# Mutating an antibody Fv against a bacterial nucleotidyltransferase

Target sequence: MERIPVDRLVEICRAHGTKSVALFGSVVRGDAGPDSDIDVLVEFGRPVGLLALVRLERELSEAMGRDVDLLTSDAISPHLRDEILRSRQVVYEATG

Starting Fv, numbered sequentially along each chain: VH: DVQLQESGPGLVKPSQSLSLTCSVTGYSITSDFLWNWIRQFPGNKLEWMGYIFEEDTTRYNPSLKNRVSITRDTSKNQFFLKLNSVTAEDTARYYCTRLDDTSSYWGQGTLVTVSA VL: DIVMTQSQKFMSTSVGDRVSITCKASQNISTHLAWYQQKPGQSPKLLIYSASNRATGVPDRFTGSGSGTDFTLTINNMKSEDLADYFCQQNSQKDSTFGAGTKLELK

This is the structural model for those sequences.
Amino acid sequence: MERIPVDRLVEICRAHGTKSVALFGSVVRGDAGPDSDIDVLVEFGRPVGLLALVRLERELSEAMGRDVDLLTSDAISPHLRDEILRSRQVVYEATG
Amino acid sequence: DVQLQESGPGLVKPSQSLSLTCSVTGYSITSDFLWNWIRQFPGNKLEWMGYIFEEDTTRYNPSLKNRVSITRDTSKNQFFLKLNSVTAEDTARYYCTRLDDTSSYWGQGTLVTVSA
Amino acid sequence: DIVMTQSQKFMSTSVGDRVSITCKASQNISTHLAWYQQKPGQSPKLLIYSASNRATGVPDRFTGSGSGTDFTLTINNMKSEDLADYFCQQNSQKDSTFGAGTKLELK
């Protein structure tokens, strides 16, 4: 199973002002192939717009050498929200 | 000052492709901003069509059913819209834009009419 | 597909009034909401980003509020140069949709 350099992923996310980072999807379930997208869920500590999301997603993809699909927890489709939140692996969460 | 200007044919026949150019001055399109196409229909409704980003990364409005493509020529500091298989419903004013999170820059828009 | 509804197409107002323009999203979009102003013959101009933050150069008489599904643009002390069309836009899922717009007119 391919390992994700989680420390580097978290470092980049923190530099962009995130307060929590989680992985989900096939990478967490263990059925990811080497070219599978990395599904990442973040919460920002401040309001951000579309450009900030796209910049973080691209920087993560470059650092991981694979496509990263970046979502925010509040923007998840309601139909999938419970499944994603139940199955996610939190890799960083700021304390208070 | 960043300035954007749309250009292209103002009249397109149904079933053909609409092709527009956005010429940018005052800033490089190779920067890591979102370079968008947005159209405004008769009756003022706005529709985001898509953007091009660094390393030619693109994202498109799924309602356009893969009819849209956005490309760029960095040597001319231009980016382009192509919309295939047009109908009269594609008649609109087409804007190119640079969006960042705290401001926006828009061209004046160019009217494209789709008519036989 | 996220539908943005601006229930009032036209609003009549007077100089000096406080005006509130509403926008409703068909699903939770958190604070991923922008407001644009478009004056006759001009391109749209960004007013508010992330639901409540004024864009560069926007007067403080413009305020945005709301989160989730219900959003409001408020203009305090309405001025004649504020007569325009106003559009909300969501960008929560890395695509974008706009409301149909609200035209602000003099009584």

All structures and effects described here are unverified predictions from a structural model, not measurements.

## Heavy-chain L34V and D101I, light-chain N28K and K94I

These mutations greatly reduced predicted target engagement relative to the starting design, which remained the parent sequence. No reliable pose emerged. Heavy-chain D101 had hydrogen bonded to the target backbone from G49 to A52, and light-chain K94 had formed salt bridges with target E57 and D69. Isoleucine can do neither, although the other mutations may also have contributed.

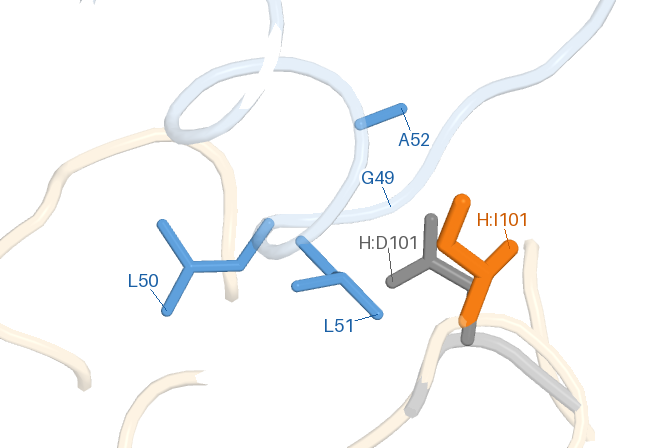
Heavy-chain D101I is overlaid on the parent pose near target G49 to A52, with the old side chain gray, the new one orange and target residues blue. These views use one predicted model apiece and draw its polar contacts as dashes; some don't hold up in repeat predictions, and the text doesn't count them.

## Heavy-chain Y51W and D100F, light-chain S96R

This combination was predicted to weaken affinity and was dropped. Heavy-chain W51 and F100 packed against target V54 and L51, respectively, where their predecessors had made only glancing contact. However, heavy-chain D101 lost its hydrogen bonds to target G49 and L50, and heavy-chain R59 lost its salt bridge to target E57. The added bulk may have displaced these polar contacts.

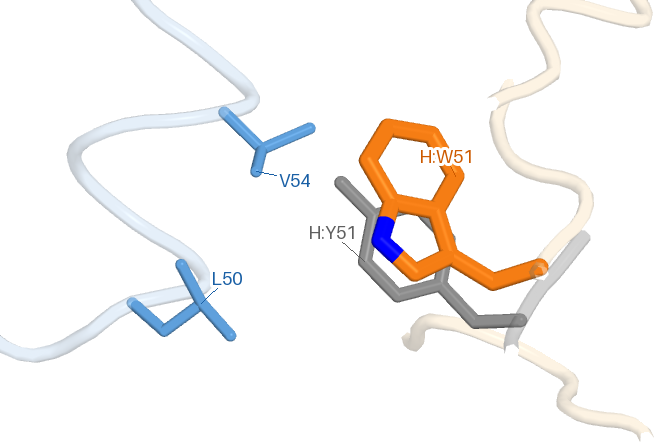
Heavy-chain Y51W is shown with target L50 and V54.

## Heavy-chain L34F and D101T, light-chain N28S and S30D

When introduced into the parent sequence, these mutations severely impaired predicted binding, leaving no dependable pose. Heavy-chain L34 had rested against target L50, L51 and V54, where phenylalanine might fit poorly. Heavy-chain D101T removed a carboxylate, while light-chain S30D put a negative charge where serine had hydrogen bonded to the acidic target D74. None was kept.

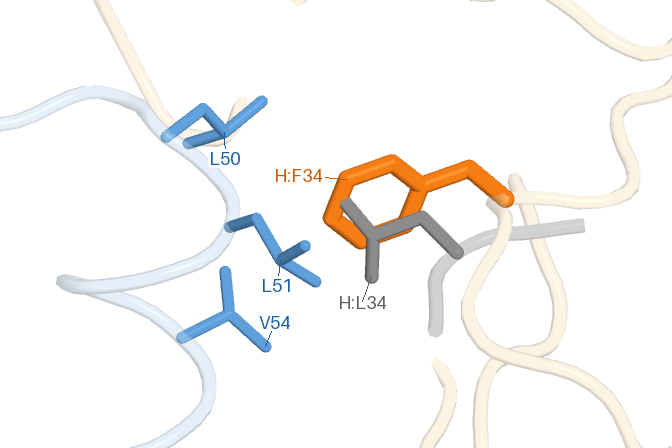
Heavy-chain L34F is shown with target L50, L51 and V54.

## Heavy-chain L34K and E54P, light-chain S92G

The calculations indicated that this set strongly disfavored complex formation, and it was discarded. The pose was too uncertain to interpret. Lysine at heavy-chain 34 would bring a charge to a hydrophobic patch, and proline could distort CDR-H2, where heavy-chain E54 had lain against target R58.

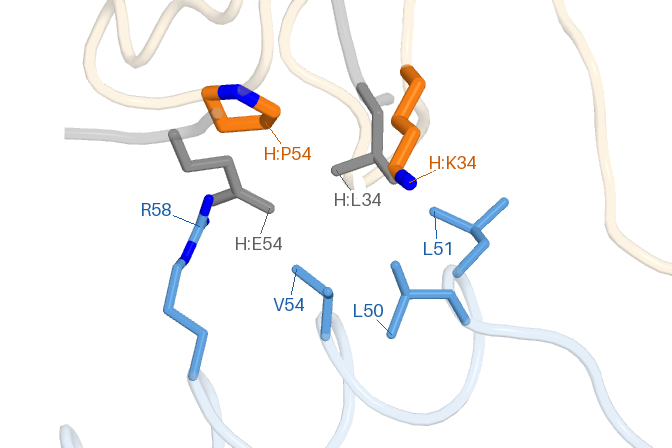
Heavy-chain L34K and E54P are shown with target L50, L51, V54 and R58.

## Heavy-chain F33D, light-chain S92H

This candidate was predicted to bind more loosely than the parent sequence and was set aside. Light-chain H92 gained packing and backbone hydrogen bonds at target D74 and A75. Meanwhile, heavy-chain F33D gave up aromatic packing on target L51, and heavy-chain D101 lost its bonds to target G49, L50 and A52. The losses apparently outweighed the local gain.

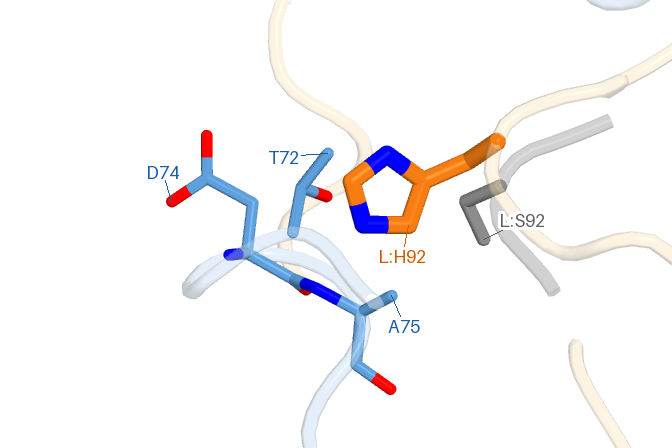
Light-chain S92H is shown with target T72, D74 and A75.

## Heavy-chain R59K and D101S, light-chain N28D

The model suggested that these mutations left affinity far lower than before, with no credible pose, so the parent sequence stood. Heavy-chain R59K preserved the charge that had paired with target E57, and light-chain N28 had only brushed target D74. Heavy-chain D101S was the likeliest cause, since a short, neutral serine poorly imitates a carboxylate.

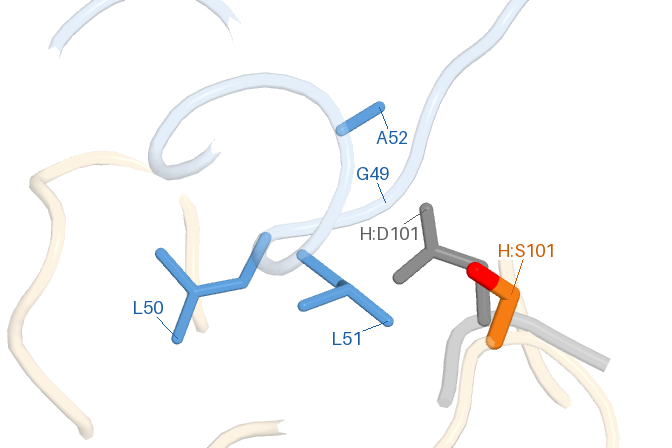
Heavy-chain D101S is shown with target G49 to A52.

## Heavy-chain E54Q and D100I, light-chain N91F and S92W

Predicted target engagement fell with this set, which was not retained. Light-chain F91 kept the contact with target L50, and light-chain W92 added packing on target D74 and A75. The heavy-chain replacements changed little locally, but heavy-chain D101 lost its bonds to target G49, L51 and A52. Larger side chains again coincided with disruption of this backbone contact.

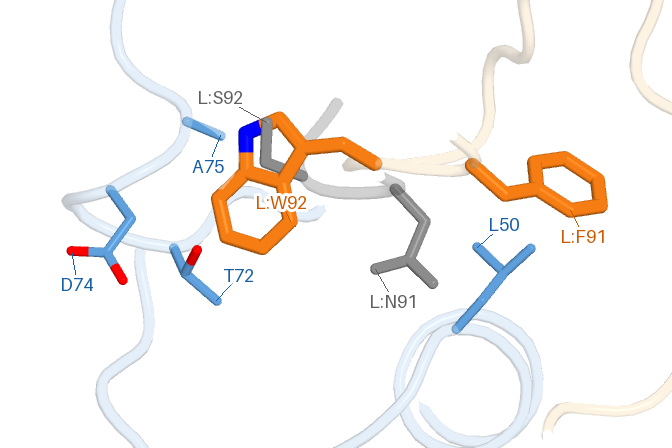
Light-chain S92W and N91F are shown with target L50, T72, D74 and A75.

## Heavy-chain T57S, light-chain S30N and S92A

This combination was predicted to improve affinity and became the parent sequence. Light-chain N30 preserved the hydrogen bond to target D74, while light-chain A92 and heavy-chain S57 touched the target only lightly. Nearby, light-chain Q27 bonded to the target D74 backbone, and light-chain Q93 and K94 gained packing on target A75 and V54, respectively. Closer seating of the light chain may have offset the loss of the heavy-chain R59 bridge to target E57 and the heavy-chain D101 bond to target G49.

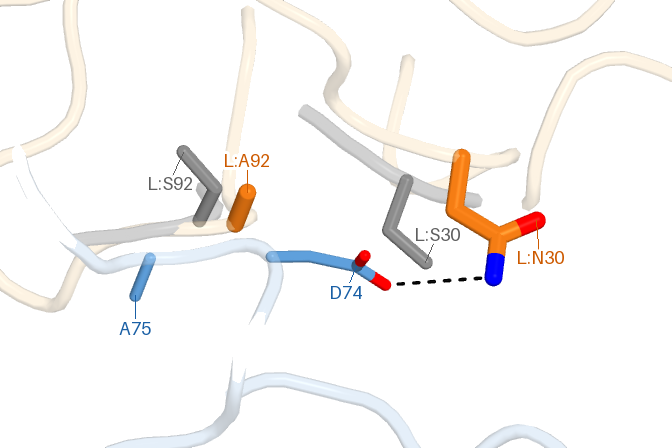
Light-chain S30N and S92A are shown with target D74 and A75.

## Heavy-chain Y51H and D101G

When introduced into the new parent sequence, this pair impaired predicted binding and was rejected. Heavy-chain H51 packed on target V54 as tyrosine had, but heavy-chain G101 made no lasting contact. The lost aspartate had bonded to target L50 and L51 at the start of a helix, where exposed backbone NH groups suit a negatively charged partner.

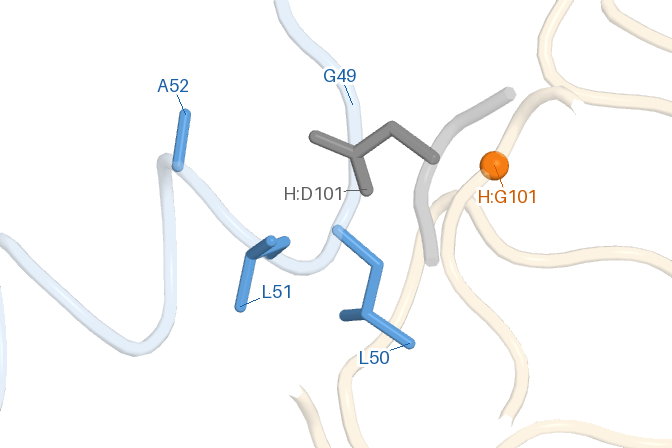
Heavy-chain D101G is shown with target G49 to A52.

## Heavy-chain D32E, Y51L, F53L and D101E

The calculations indicated that these mutations strongly disfavored the complex, and none was carried forward. No trustworthy pose remained. The glutamates preserved charge but lengthened the side chains that had met target R55 and the helix start, while the leucines removed aromatic rings from target V54. Keeping the charges was evidently insufficient in this combination.

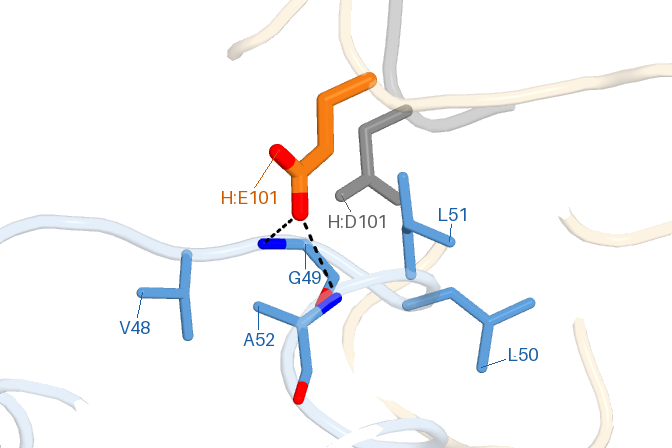
Heavy-chain D101E is shown with target V48 to A52.

## Heavy-chain D32Y and E54K, light-chain K94R

This candidate was predicted to bind much more loosely, leaving the parent sequence unchanged. Heavy-chain D32Y traded a salt bridge with target R55 for contacts with target E57 and R58. Light-chain R94 still packed on target L50 but lacked the lysine's salt bridges to target E57 and D69 and its bond to the target L70 backbone. Heavy-chain K54 took over those acidic partners, suggesting that the binder had shifted.

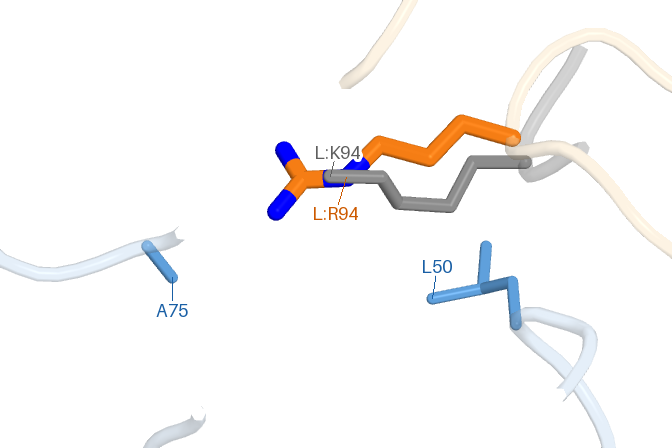
Light-chain K94R is shown with target L50 and A75, with the old binder overlaid on the new pose.

## Heavy-chain F53L and R59K, light-chain H32R

The model suggested that this set lowered affinity, and it was not adopted. Light-chain R32 gained a salt bridge to target D74 and a bond to the target V48 backbone. However, heavy-chain L53 lost the packing that phenylalanine had made on target R55, and heavy-chain K59 had no stable partner. Reduced coverage of the helix may have cost more than the new bridge supplied.

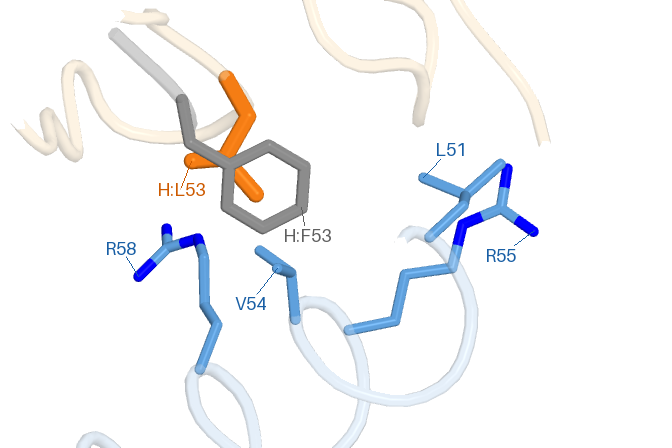
Heavy-chain F53L is shown with target L51, V54, R55 and R58.

## Heavy-chain F53Y, light-chain N91L

Predicted target engagement improved with this pair, which entered the parent sequence. Heavy-chain Y53 kept the packing on target V54, R55 and R58 and extended it to target L51. Light-chain L91 replaced a polar amide against target L50, plausibly a better hydrophobic match. Elsewhere, heavy-chain R59 gained a salt bridge to target D69, while heavy-chain F33 lost its packing on target L51 and heavy-chain D32 its backbone hydrogen bond with target R55.

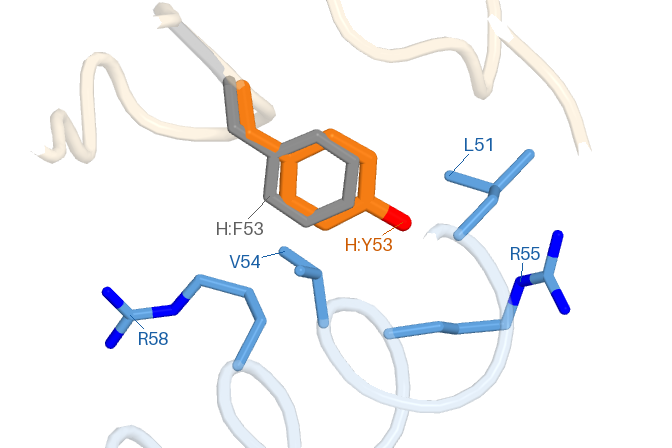
Heavy-chain F53Y is shown with target L51, V54, R55 and R58.

## Heavy-chain Y53W and D101N

This pair was predicted to weaken affinity sharply and was discarded. Heavy-chain W53 contacted the same residues as tyrosine, but heavy-chain N101 merely grazed target G49 and L50, without the aspartate's backbone bonds. Light-chain L91 also left target L50. Asparagine resembles aspartate in size, so the lost charge probably mattered, although tryptophan may also have shifted the pose.

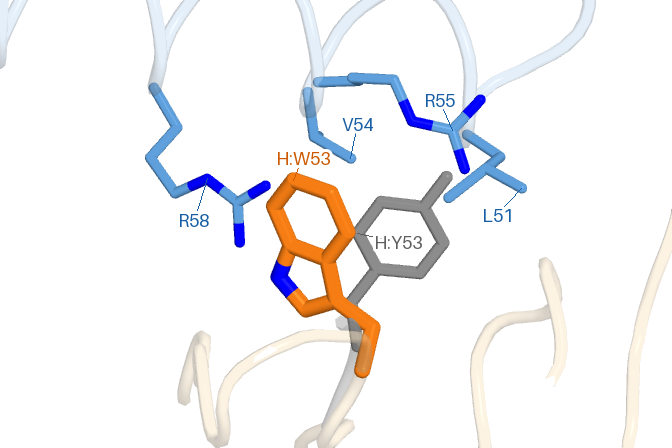
Heavy-chain Y53W is shown with target L51, V54, R55 and R58, with the old binder overlaid on the new pose.

## Heavy-chain E54K and E55D, light-chain H32N and D95E

When introduced together, these mutations improved predicted binding, and all were carried forward. Heavy-chain D55 formed a salt bridge with target R58, which glutamate had not, and heavy-chain S57 hydrogen bonded to the same arginine. Light-chain H32N exchanged a bond to the target V48 backbone for one to target D74. Heavy-chain R59 regained target E57, although heavy-chain Y53 lost target L51. Heavy-chain K54 and light-chain E95 had no steady partners, so the benefit probably came from the new polar contacts.

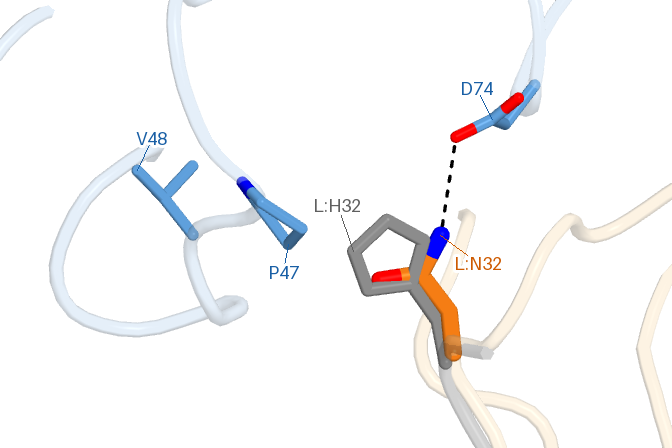
Light-chain H32N is shown with target P47, V48 and D74.

## Heavy-chain L34R and Y51L

The calculations indicated that this pair strongly disfavored complex formation, so the parent sequence was kept. No convincing pose was found. Arginine would place a large, charged group against target L50, L51 and V54, while heavy-chain Y51L removed a ring from the same patch.

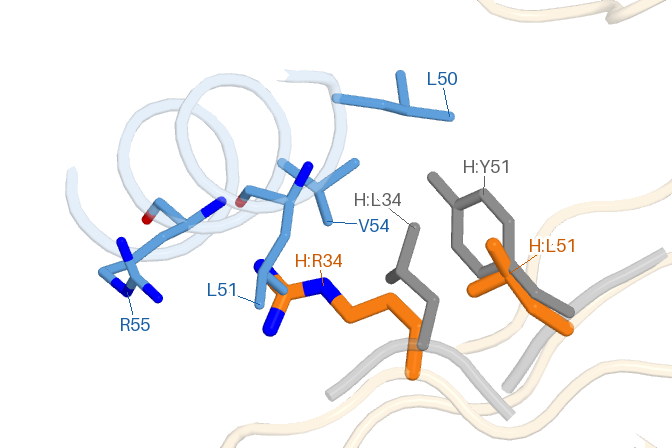
Heavy-chain L34R and Y51L are overlaid on the parent pose near target L50, L51, V54 and R55.

## Heavy-chain D100S, light-chain Q93V

This candidate was predicted to bind about as tightly as the parent sequence and did not replace it. Heavy-chain position 100 remained marginal to target L51. Light-chain Q93V lost a bond to the target A75 backbone, which light-chain Q27 picked up, while light-chain Q27, N32 and A92 lost contacts with target D74. The contacts did not fully explain why these losses were tolerated.

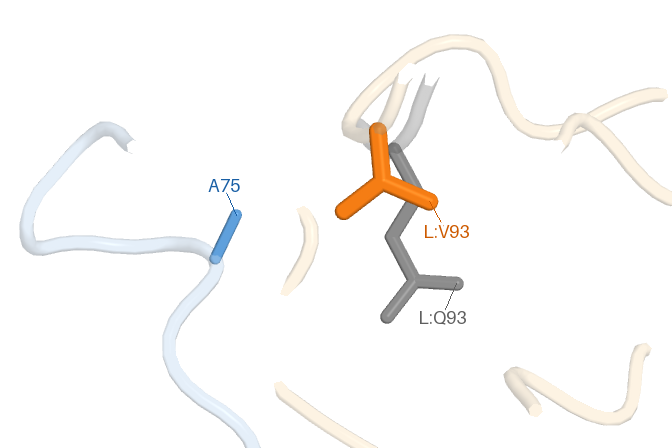
Light-chain Q93V is shown with target A75.

## What the predictions favor

The best design combined heavy-chain F53Y, E54K, E55D and T57S with light-chain S30N, H32N, N91L, S92A and D95E. Its interface was modeled with confidence, and its predicted binding far exceeded that of the starting design.

Final sequence: VH: DVQLQESGPGLVKPSQSLSLTCSVTGYSITSDFLWNWIRQFPGNKLEWMGYIYKDDSTRYNPSLKNRVSITRDTSKNQFFLKLNSVTAEDTARYYCTRLDDTSSYWGQGTLVTVSA VL: DIVMTQSQKFMSTSVGDRVSITCKASQNINTNLAWYQQKPGQSPKLLIYSASNRATGVPDRFTGSGSGTDFTLTINNMKSEDLADYFCQQLAQKESTFGAGTKLELK

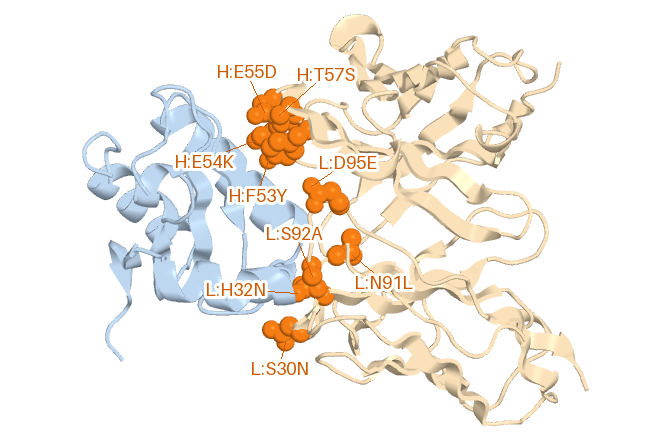
The final complex is shown with the target pale blue, the binder pale orange and side chains differing from the start as orange spheres.

The predictions favored aspartate at heavy-chain 101, against the backbone of target L50 to A52, and leucine at heavy-chain 34, against target L50, L51 and V54. Every candidate replacing either fared worse, although no mutation was tested alone. Tyrosines at heavy-chain 51 and 53 and leucine at light-chain 91 completed the packing on this helix.

Around that core, the favored design matched charges: heavy-chain D32 and D55 met target R55 and R58, while heavy-chain R59 and light-chain K94 met target E57 and D69. Neutral amides at light-chain 27, 30, 32 and 93, with a small alanine at 92, suited the region from target D74 to P78.

The predictions argued against placing charge on the hydrophobic patch, replacing light-chain K94 even with arginine, and adding bulky side chains whose new contacts came at the expense of the hydrogen bonds from heavy-chain D101.